# Shaping a minibinder for a Rhodococcus WXG100 protein

Our target was a WXG100 family type VII secretion target from Rhodococcus.

Target sequence: MSDDTRSVRALVVESHQMAEYAAFVRATADALSSGMTKVDRHIEGLLDSWRGPAATAYREGWNDFHSGAVAVAGALVRMGDLLNEAGVAYSDTDQANARPHSSLNL

Starting minibinder: NEIKELIKKVKKFLKMLDKFIDENKAAADELQDEASSSDGDSSDDDKRNIKLLEKILELLEELKKALEKAVDKFEELEKKEDKKAKKQ

A model of the two together, with the target as the first chain:
């Protein structure tokens, strides 16, 4: 019977895959935040001198878009954390220990 | 299931990004029209602002490409999870 060895190997592979996906998700969050910072700097330069109703409408569009970017960056960070936690859970916890065992019929 | 919700959120943001890209193009077109009908000094300010909008657009397109690649990777993960569920 080598089923136990196969189960441990499958858990190790799953833990490694979850860590790789977590790293990619966090890298995506960083790329979004970095890109938004670069865009923001150029928009600040634009709106420092550009005035009028068209500039006001553009600023409102930027505010809406920026709000969406913040929300997605947060979702990406949270997903990275969840994937990391899932990887740790595979190595530390088995499903048979959902709560303290009360079979003290010993 | 969590990856499916993340994919939805990123795709929704990609639509907002497309909308803002269109707003940048419209702003550049409007300033180009103003520069064409203006005589003299105000057209130099419009040309400067058009150049800033073009740089912003370049950065937004780069961000769009990065997020599209991310969605492709997330969809790949989703497909692997779906295949595992079907084997059971």
């Amino acid at each position: 019977m080598s089923d136990d060895t196969r189960s441990v190997r499958a858990l190790v592979v799953e833990s490694h895959q979850m860590a790789e996906y977590a790293a990619f998700v966090r890298a995506t969050a960083d790329a979004l935040s970095s890109g938004m910072t670069k865009v923001d700097r150029h928009i600040e330069g634009l709106l420092d001198s550009w005035r009028g109703p068209a500039a006001t409408a553009y600023r409102e569009g930027w505010n809406d878009f920026h709000s969406g970017a913040v929300a997605v960056a947060g979702a990406l960070v949270r997903m990275g954390d969840l994937l990391n936690e899932a990887g740790v859970a595979y190595s530390d916890t088995d499903q048979a220990n959902a709560r303290p065992h009360s079979s003290l019929n010993l | 299931n969590e990856i499916k919700e993340l994919i939805k959120k990123v795709k929704k943001f990609l639509k907002m990004l497309d909308k803002f890209i269109d707003e940048n193009k419209a702003a550049a077109d409007e300033l180009q029209d103003e520069a064409s009908s203006s005589d003299g000094d105000s057209s130099d300010d419009d040309k400067r602002n058009i150049k800033l909008l073009e740089k912003i657009l370049e950065l937004l397109e780069e961000l769009k490409k990065a997020l599209e690649k991310a969605v492709d990777k997330f969809e790949e993960l989703e497909k692997k999870e779906d295949k595992k569920a079907k084997k059971q």

None of these binders was made or tested; every structure and binding effect was computed.

## 1. K55Q

We began with K55Q, whose predicted affinity was similar to that of the starting design. On the binder's second helix, Lys55 lay against the target's His42, and glutamine did too. The positive charge therefore seemed dispensable. We stayed with the starting design.

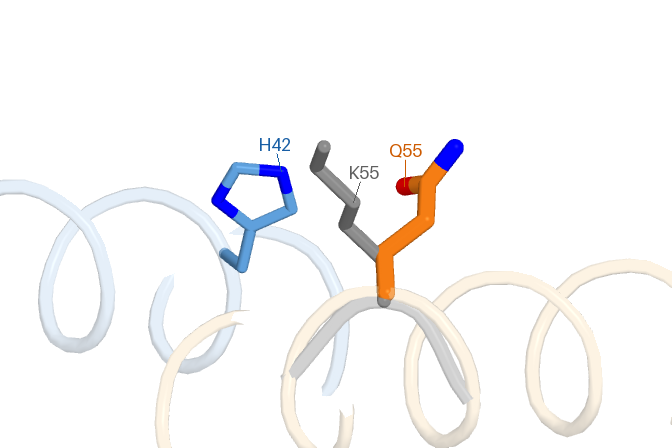
K55Q beside the target's His42, with the old side chain gray, the new one orange and target residues blue, as in all close-ups. The close-ups each come from a single predicted structure, whose polar contacts are dashed; the description keeps to bonds found in a majority of the models.

## 2. L31F and A66T

Once L31F and A66T were adopted, the binder was predicted to bind more tightly. On the first helix, Phe31 kept leucine's contact with the target's Trp50, perhaps offering that ring a broader aromatic partner. On the second, Thr66 grazed the target's Ala31, where alanine had made no steady contact. We could not divide the credit, and both mutations went forward in the current lead.

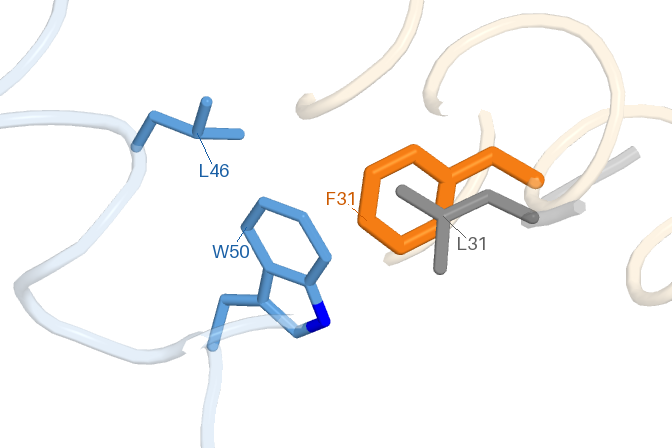
L31F with the target's Leu46 and Trp50.

## 3. L59S and L77Y

L59S with L77Y appeared to leave predicted binding about the same. Leu59 had rested on the target's Lys38 and Val39, while the small, polar serine only brushed them and His42. Tyr77 kept leucine's contact with the target's Tyr21. Elsewhere, the binder's Glu62 gained a salt bridge to Lys38, and its Phe31 and Leu52 added packing, possibly offsetting the loss. Neither mutation was kept.

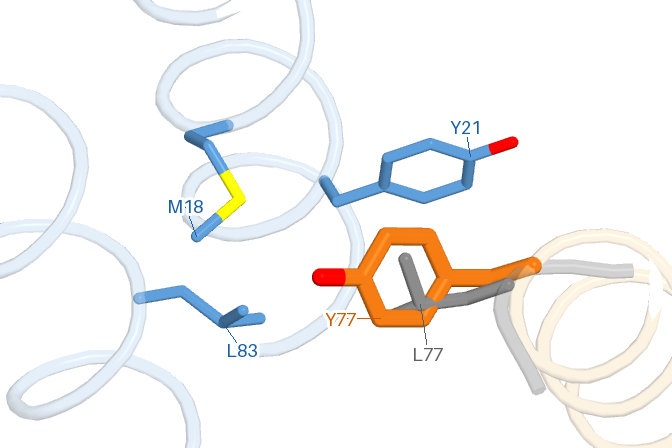
L77Y with the target's Met18, Tyr21 and Leu83.

## 4. V10F and L17F

V10F and L17F, both on the first helix, likely disfavored complex formation in the model. Val10 had just reached the target's Val72; phenylalanine pressed against Thr28, Val72 and Leu76. Position 17 stayed on the target's Phe65. Notice that more contact did not help: one or both rings may have been too bulky. We dropped the pair.

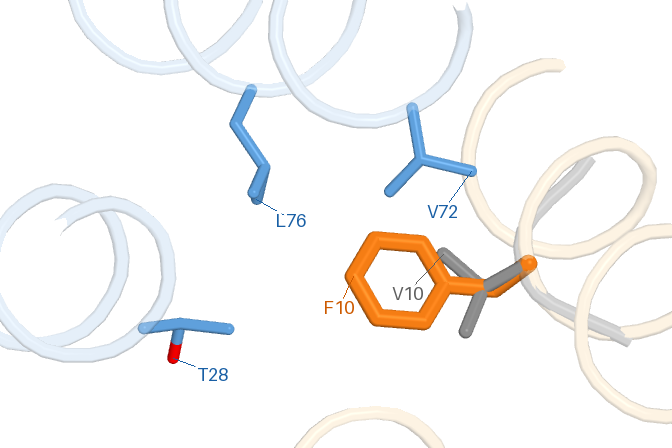
V10F with the target's Thr28, Val72 and Leu76.

## 5. L63Y and K73N

With L63Y and K73N, the modelled binder held the target less firmly. Leu63 had touched the target's Leu32, and tyrosine spread onto Gly35, Met36 and Phe65 as well. Asn73, like lysine, met the target's Phe24. Meanwhile, the binder's Phe13 lost Leu32, which its Thr66 and Leu67 picked up. Tyrosine may have crowded this nonpolar patch, though we could not clear K73N of blame. Both were set aside.

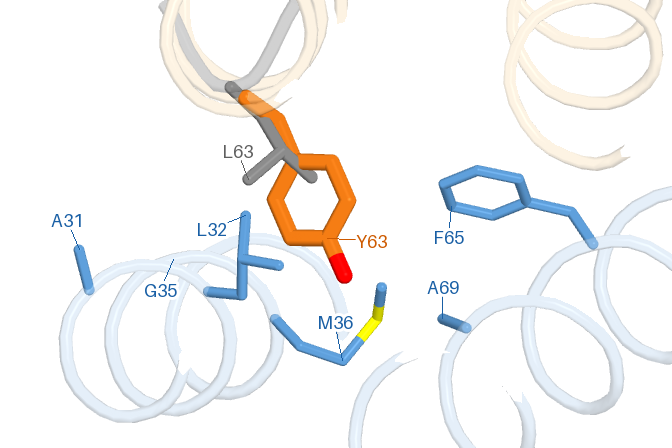
L63Y among the target's Leu32, Gly35, Met36 and Phe65.

## 6. N24L

According to the prediction, N24L bound far worse than the current lead. On the first helix, Asn24 had both packed against and hydrogen-bonded to the target's Tyr58. Leucine, whose side chain cannot make that bond, found no steady contact. The binder's Phe20 and Leu53 also lost Tyr58, and new contacts from its Glu23 and Ala27 did not compensate. The amide probably helped organize the packing around this ring, so asparagine stayed.

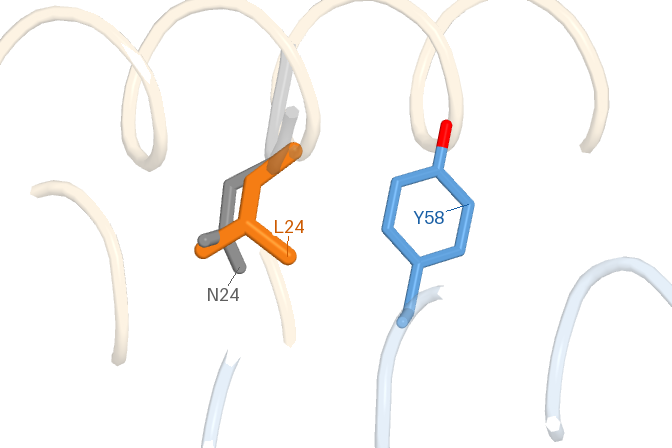
N24L beside the target's Tyr58.

## 7. E76D

For E76D, computed affinity was similar to the current lead's. Glu76, on the second helix, had only skimmed the target's Tyr21, and the shorter aspartate lost even that. So marginal a contact presumably contributed little. We kept glutamate.

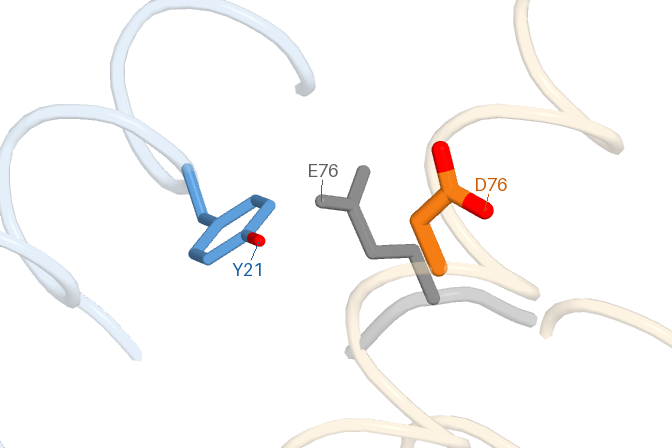
E76D near the target's Tyr21.

## 8. L67M

Once L67M was introduced, the binder was expected to bind much as before. On the second helix, the longer, flexible methionine settled against the target's Thr28, which leucine had scarcely reached. Either nonpolar side chain seemed acceptable, and leucine remained.

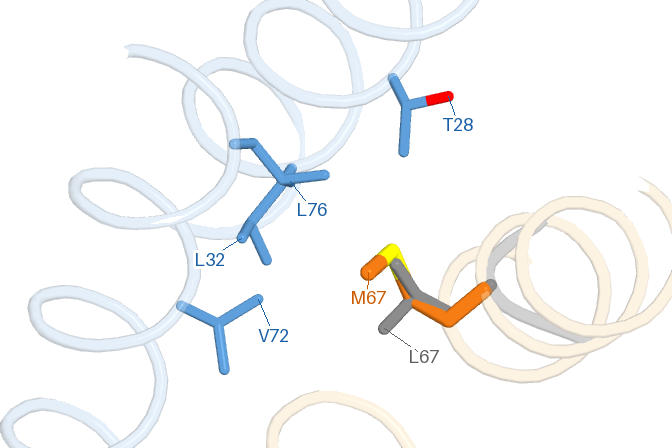
L67M with the target's Thr28, Leu32, Val72 and Leu76.

## 9. E23Q and E81M

E23Q and E81M appeared to have little effect on predicted binding. Glu23 had grazed the target's Gly61, and glutamine added light touches on Ala57 and Tyr58. Glu81 had brushed the target's Met18, while methionine made no lasting contact. Both charges seemed peripheral, and we took neither mutation forward.

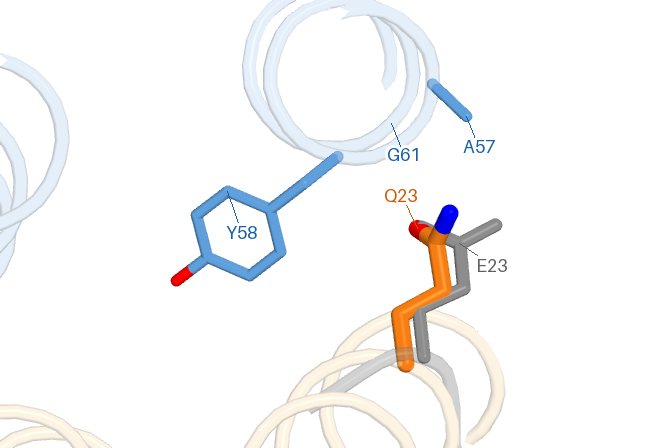
E23Q near the target's Ala57, Tyr58 and Gly61.

## 10. F74W

By the prediction, F74W likely worked against complex formation. Late in the second helix, tryptophan met the same target residues as phenylalanine: Phe24, Val25 and Leu76. But the binder's Lys84 lost its salt bridge to the target's Glu14, and its Met16 slipped off Phe65. Perhaps the larger ring nudged the binder out of position. We retained phenylalanine.

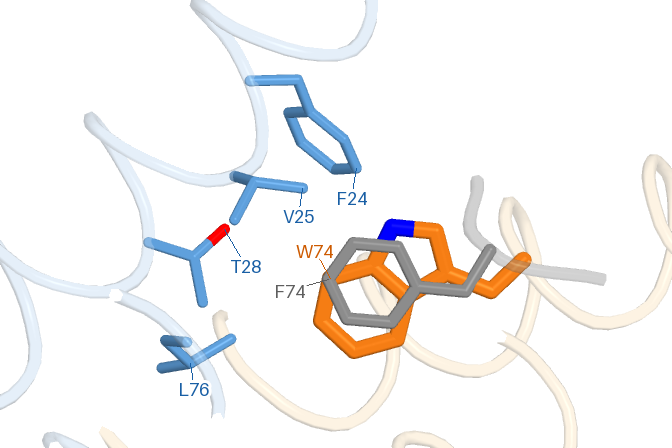
F74W among the target's Phe24, Val25, Thr28 and Leu76.

## 11. E2F and I56Y

With E2F and I56Y, the binder was predicted to hold the target far less firmly. Position 2 traded the target's Leu82 for Met79. On the second helix, tyrosine kept isoleucine's contacts with the target's His42 and Ile43, hydrogen-bonded to their backbone and reached Leu46. Yet the binder's Met16 lost the target's Phe65 and Gly68. Tyrosine may have wedged the helices apart, but this trial did not isolate it. We discarded both mutations.

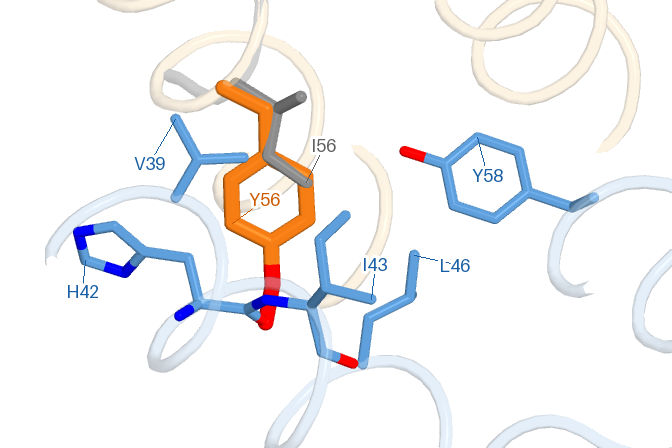
I56Y with the target's Val39, His42, Ile43 and Leu46.

## 12. L63I

According to the prediction, L63I bound about as well as the current lead. The contact moved from the target's Leu32 to Gly35, suggesting that an aliphatic residue of the same size could still fit. The binder's Met16 again left Phe65, so that loss alone was a weak explanation for earlier setbacks. Leucine stayed.

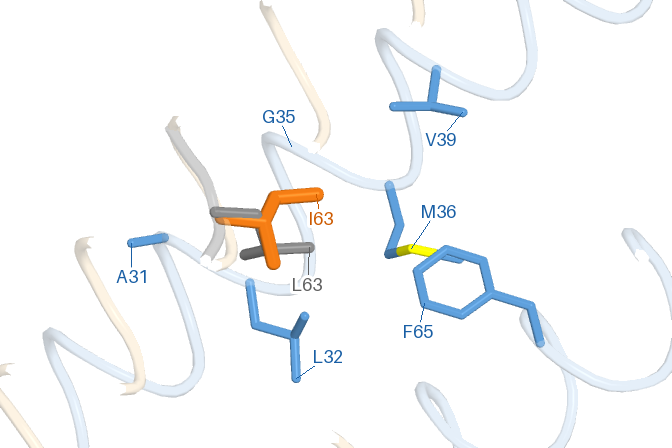
L63I near the target's Leu32 and Gly35.

## 13. I3V

For I3V, predicted affinity was again similar. At the start of the first helix, valine preserved isoleucine's nonpolar contact with the target's Met79. The extra carbon apparently mattered little, and the current lead was unchanged.

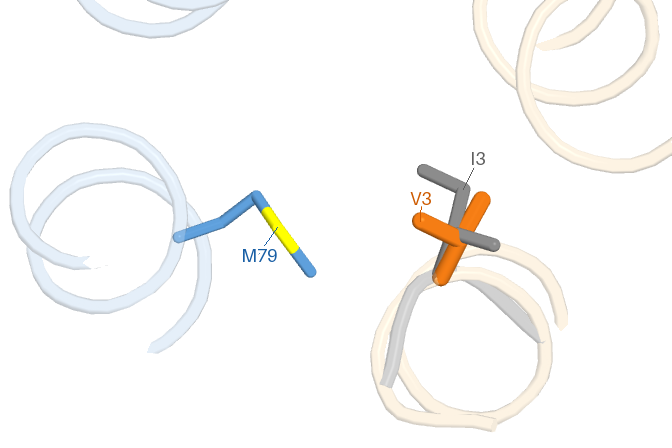
I3V beside the target's Met79.

## 14. A70I

Once A70I was in place, the modelled binder bound about as before. Ala70 had met the target's Phe24, and isoleucine also covered Val25 and Thr28. But the binder's nearby Phe74 gave up Phe24 while gaining Met79 and Leu83, and its Ile3 lost Met79. The added bulk seemed mainly to redistribute the packing. We kept alanine.

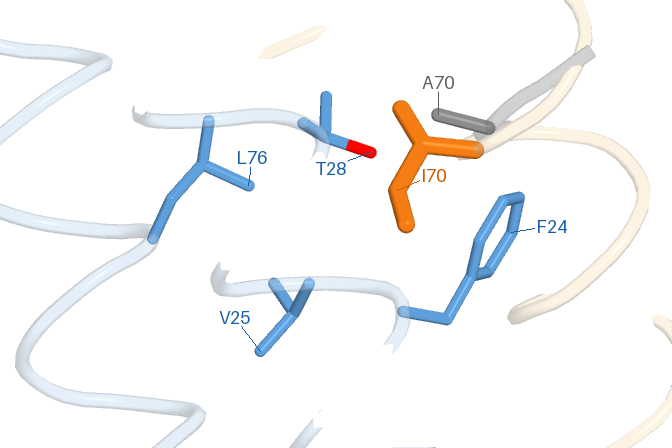
A70I with the target's Phe24, Val25 and Thr28.

## 15. N1S

N1S appeared to improve predicted binding. Neither asparagine nor serine made a steady target contact from this loop position at the binder's N-terminus, so the contacts did not explain the gain. Serine joined Phe31 and Thr66 in the current lead.

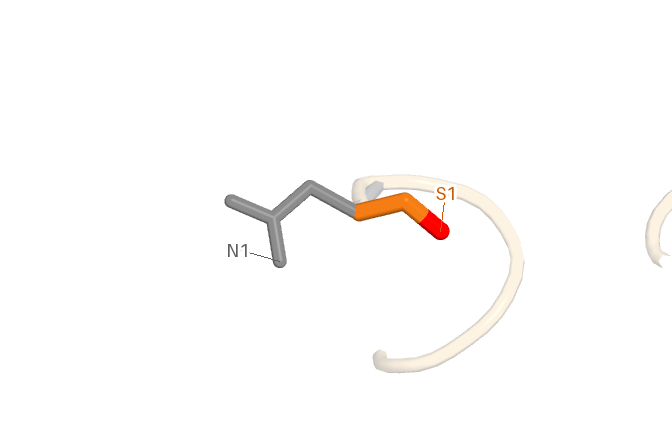
N1S, with no target residue close enough to be drawn.

## 16. L17V and N49K

L17V with N49K likely left complex formation unaffected in the model. The smaller Val17 still reached the target's Phe65. Lys49 kept asparagine's contact with the target's Leu46 and extended to Trp50, while the binder's Leu60 lost Val39. Small gains and losses may have cancelled, and we adopted neither mutation.

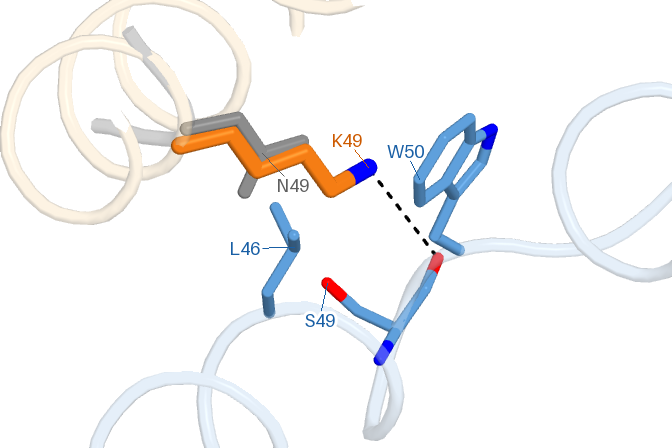
N49K near the target's Leu46, Ser49 and Trp50.

## 17. L53Y

With L53Y, the binder was predicted to hold the target less firmly. On the second helix, both side chains lay against the target's Leu46 and Tyr58, so the contacts offered no clear explanation. A rigid ring with a polar hydroxyl may simply have suited that space less well. Leucine remained.

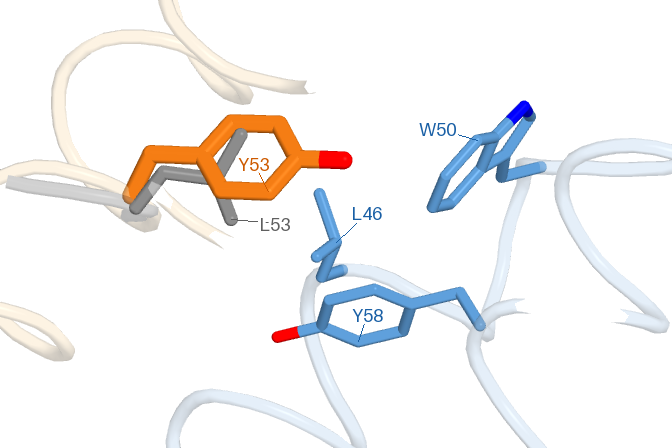
L53Y with the target's Leu46, Trp50 and Tyr58.

## 18. K55N

According to the prediction, K55N bound much like the current lead. Asparagine rested on the target's His42, as lysine and glutamine had, suggesting tolerance of both length and charge. Farther away, the binder's Lys84 gained a hydrogen bond to the target's Tyr90, without evident benefit. We kept lysine.

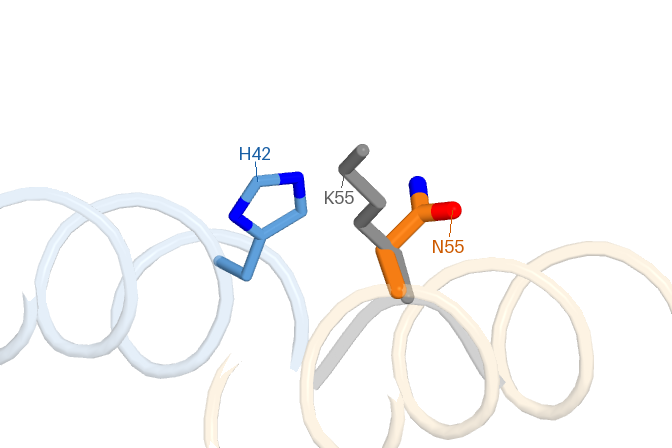
K55N beside the target's His42.

## What this target wants

The best design carried N1S, L31F and A66T. It was predicted to bind far better than the start, with a confidently modelled interface.

Final sequence: SEIKELIKKVKKFLKMLDKFIDENKAAADEFQDEASSSDGDSSDDDKRNIKLLEKILELLEELKKTLEKAVDKFEELEKKEDKKAKKQ

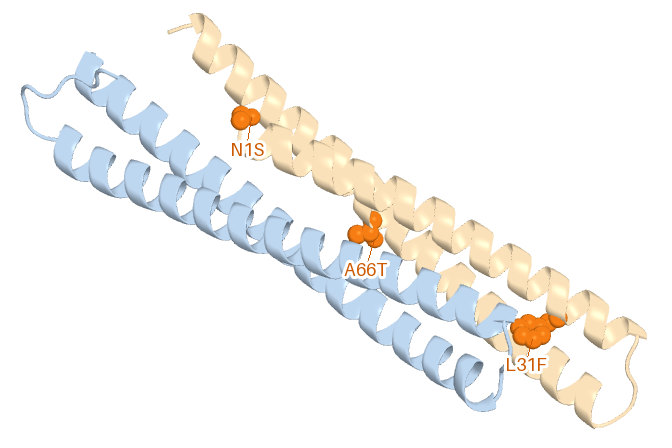
The final complex, with the target pale blue, the binder pale orange and the changed side chains as orange spheres.

The predictions favored a long, mostly nonpolar face across both binder helices. On the first, Leu6 met the target's Leu76 and Met79, while Phe13, Met16, Leu17 and Phe20 gathered around its Phe65. Of these, only position 17 was varied. Phe31, introduced with Thr66, covered the target's Leu46 and Trp50. On the second helix, the predictions favored aliphatic residues at 53, 56, 60 and 63, along the target's surface from Leu32 to Tyr58, and phenylalanine at 74, against its Phe24, Val25 and Leu76.

The clearest polar preference was for the binder's Asn24, hydrogen-bonded to the target's Tyr58. The binder's Lys84 also paired with the target's Glu14, while binder positions 55 and 76 tolerated other polar residues.

What the predictions disfavored was replacing Asn24 with leucine, or adding aromatic bulk to the packed core. That bulk hurt on its own at 53 and 74, and appeared in losing pairs at 10, 17, 56 and 63. Extra contacts alone were a poor guide to predicted binding.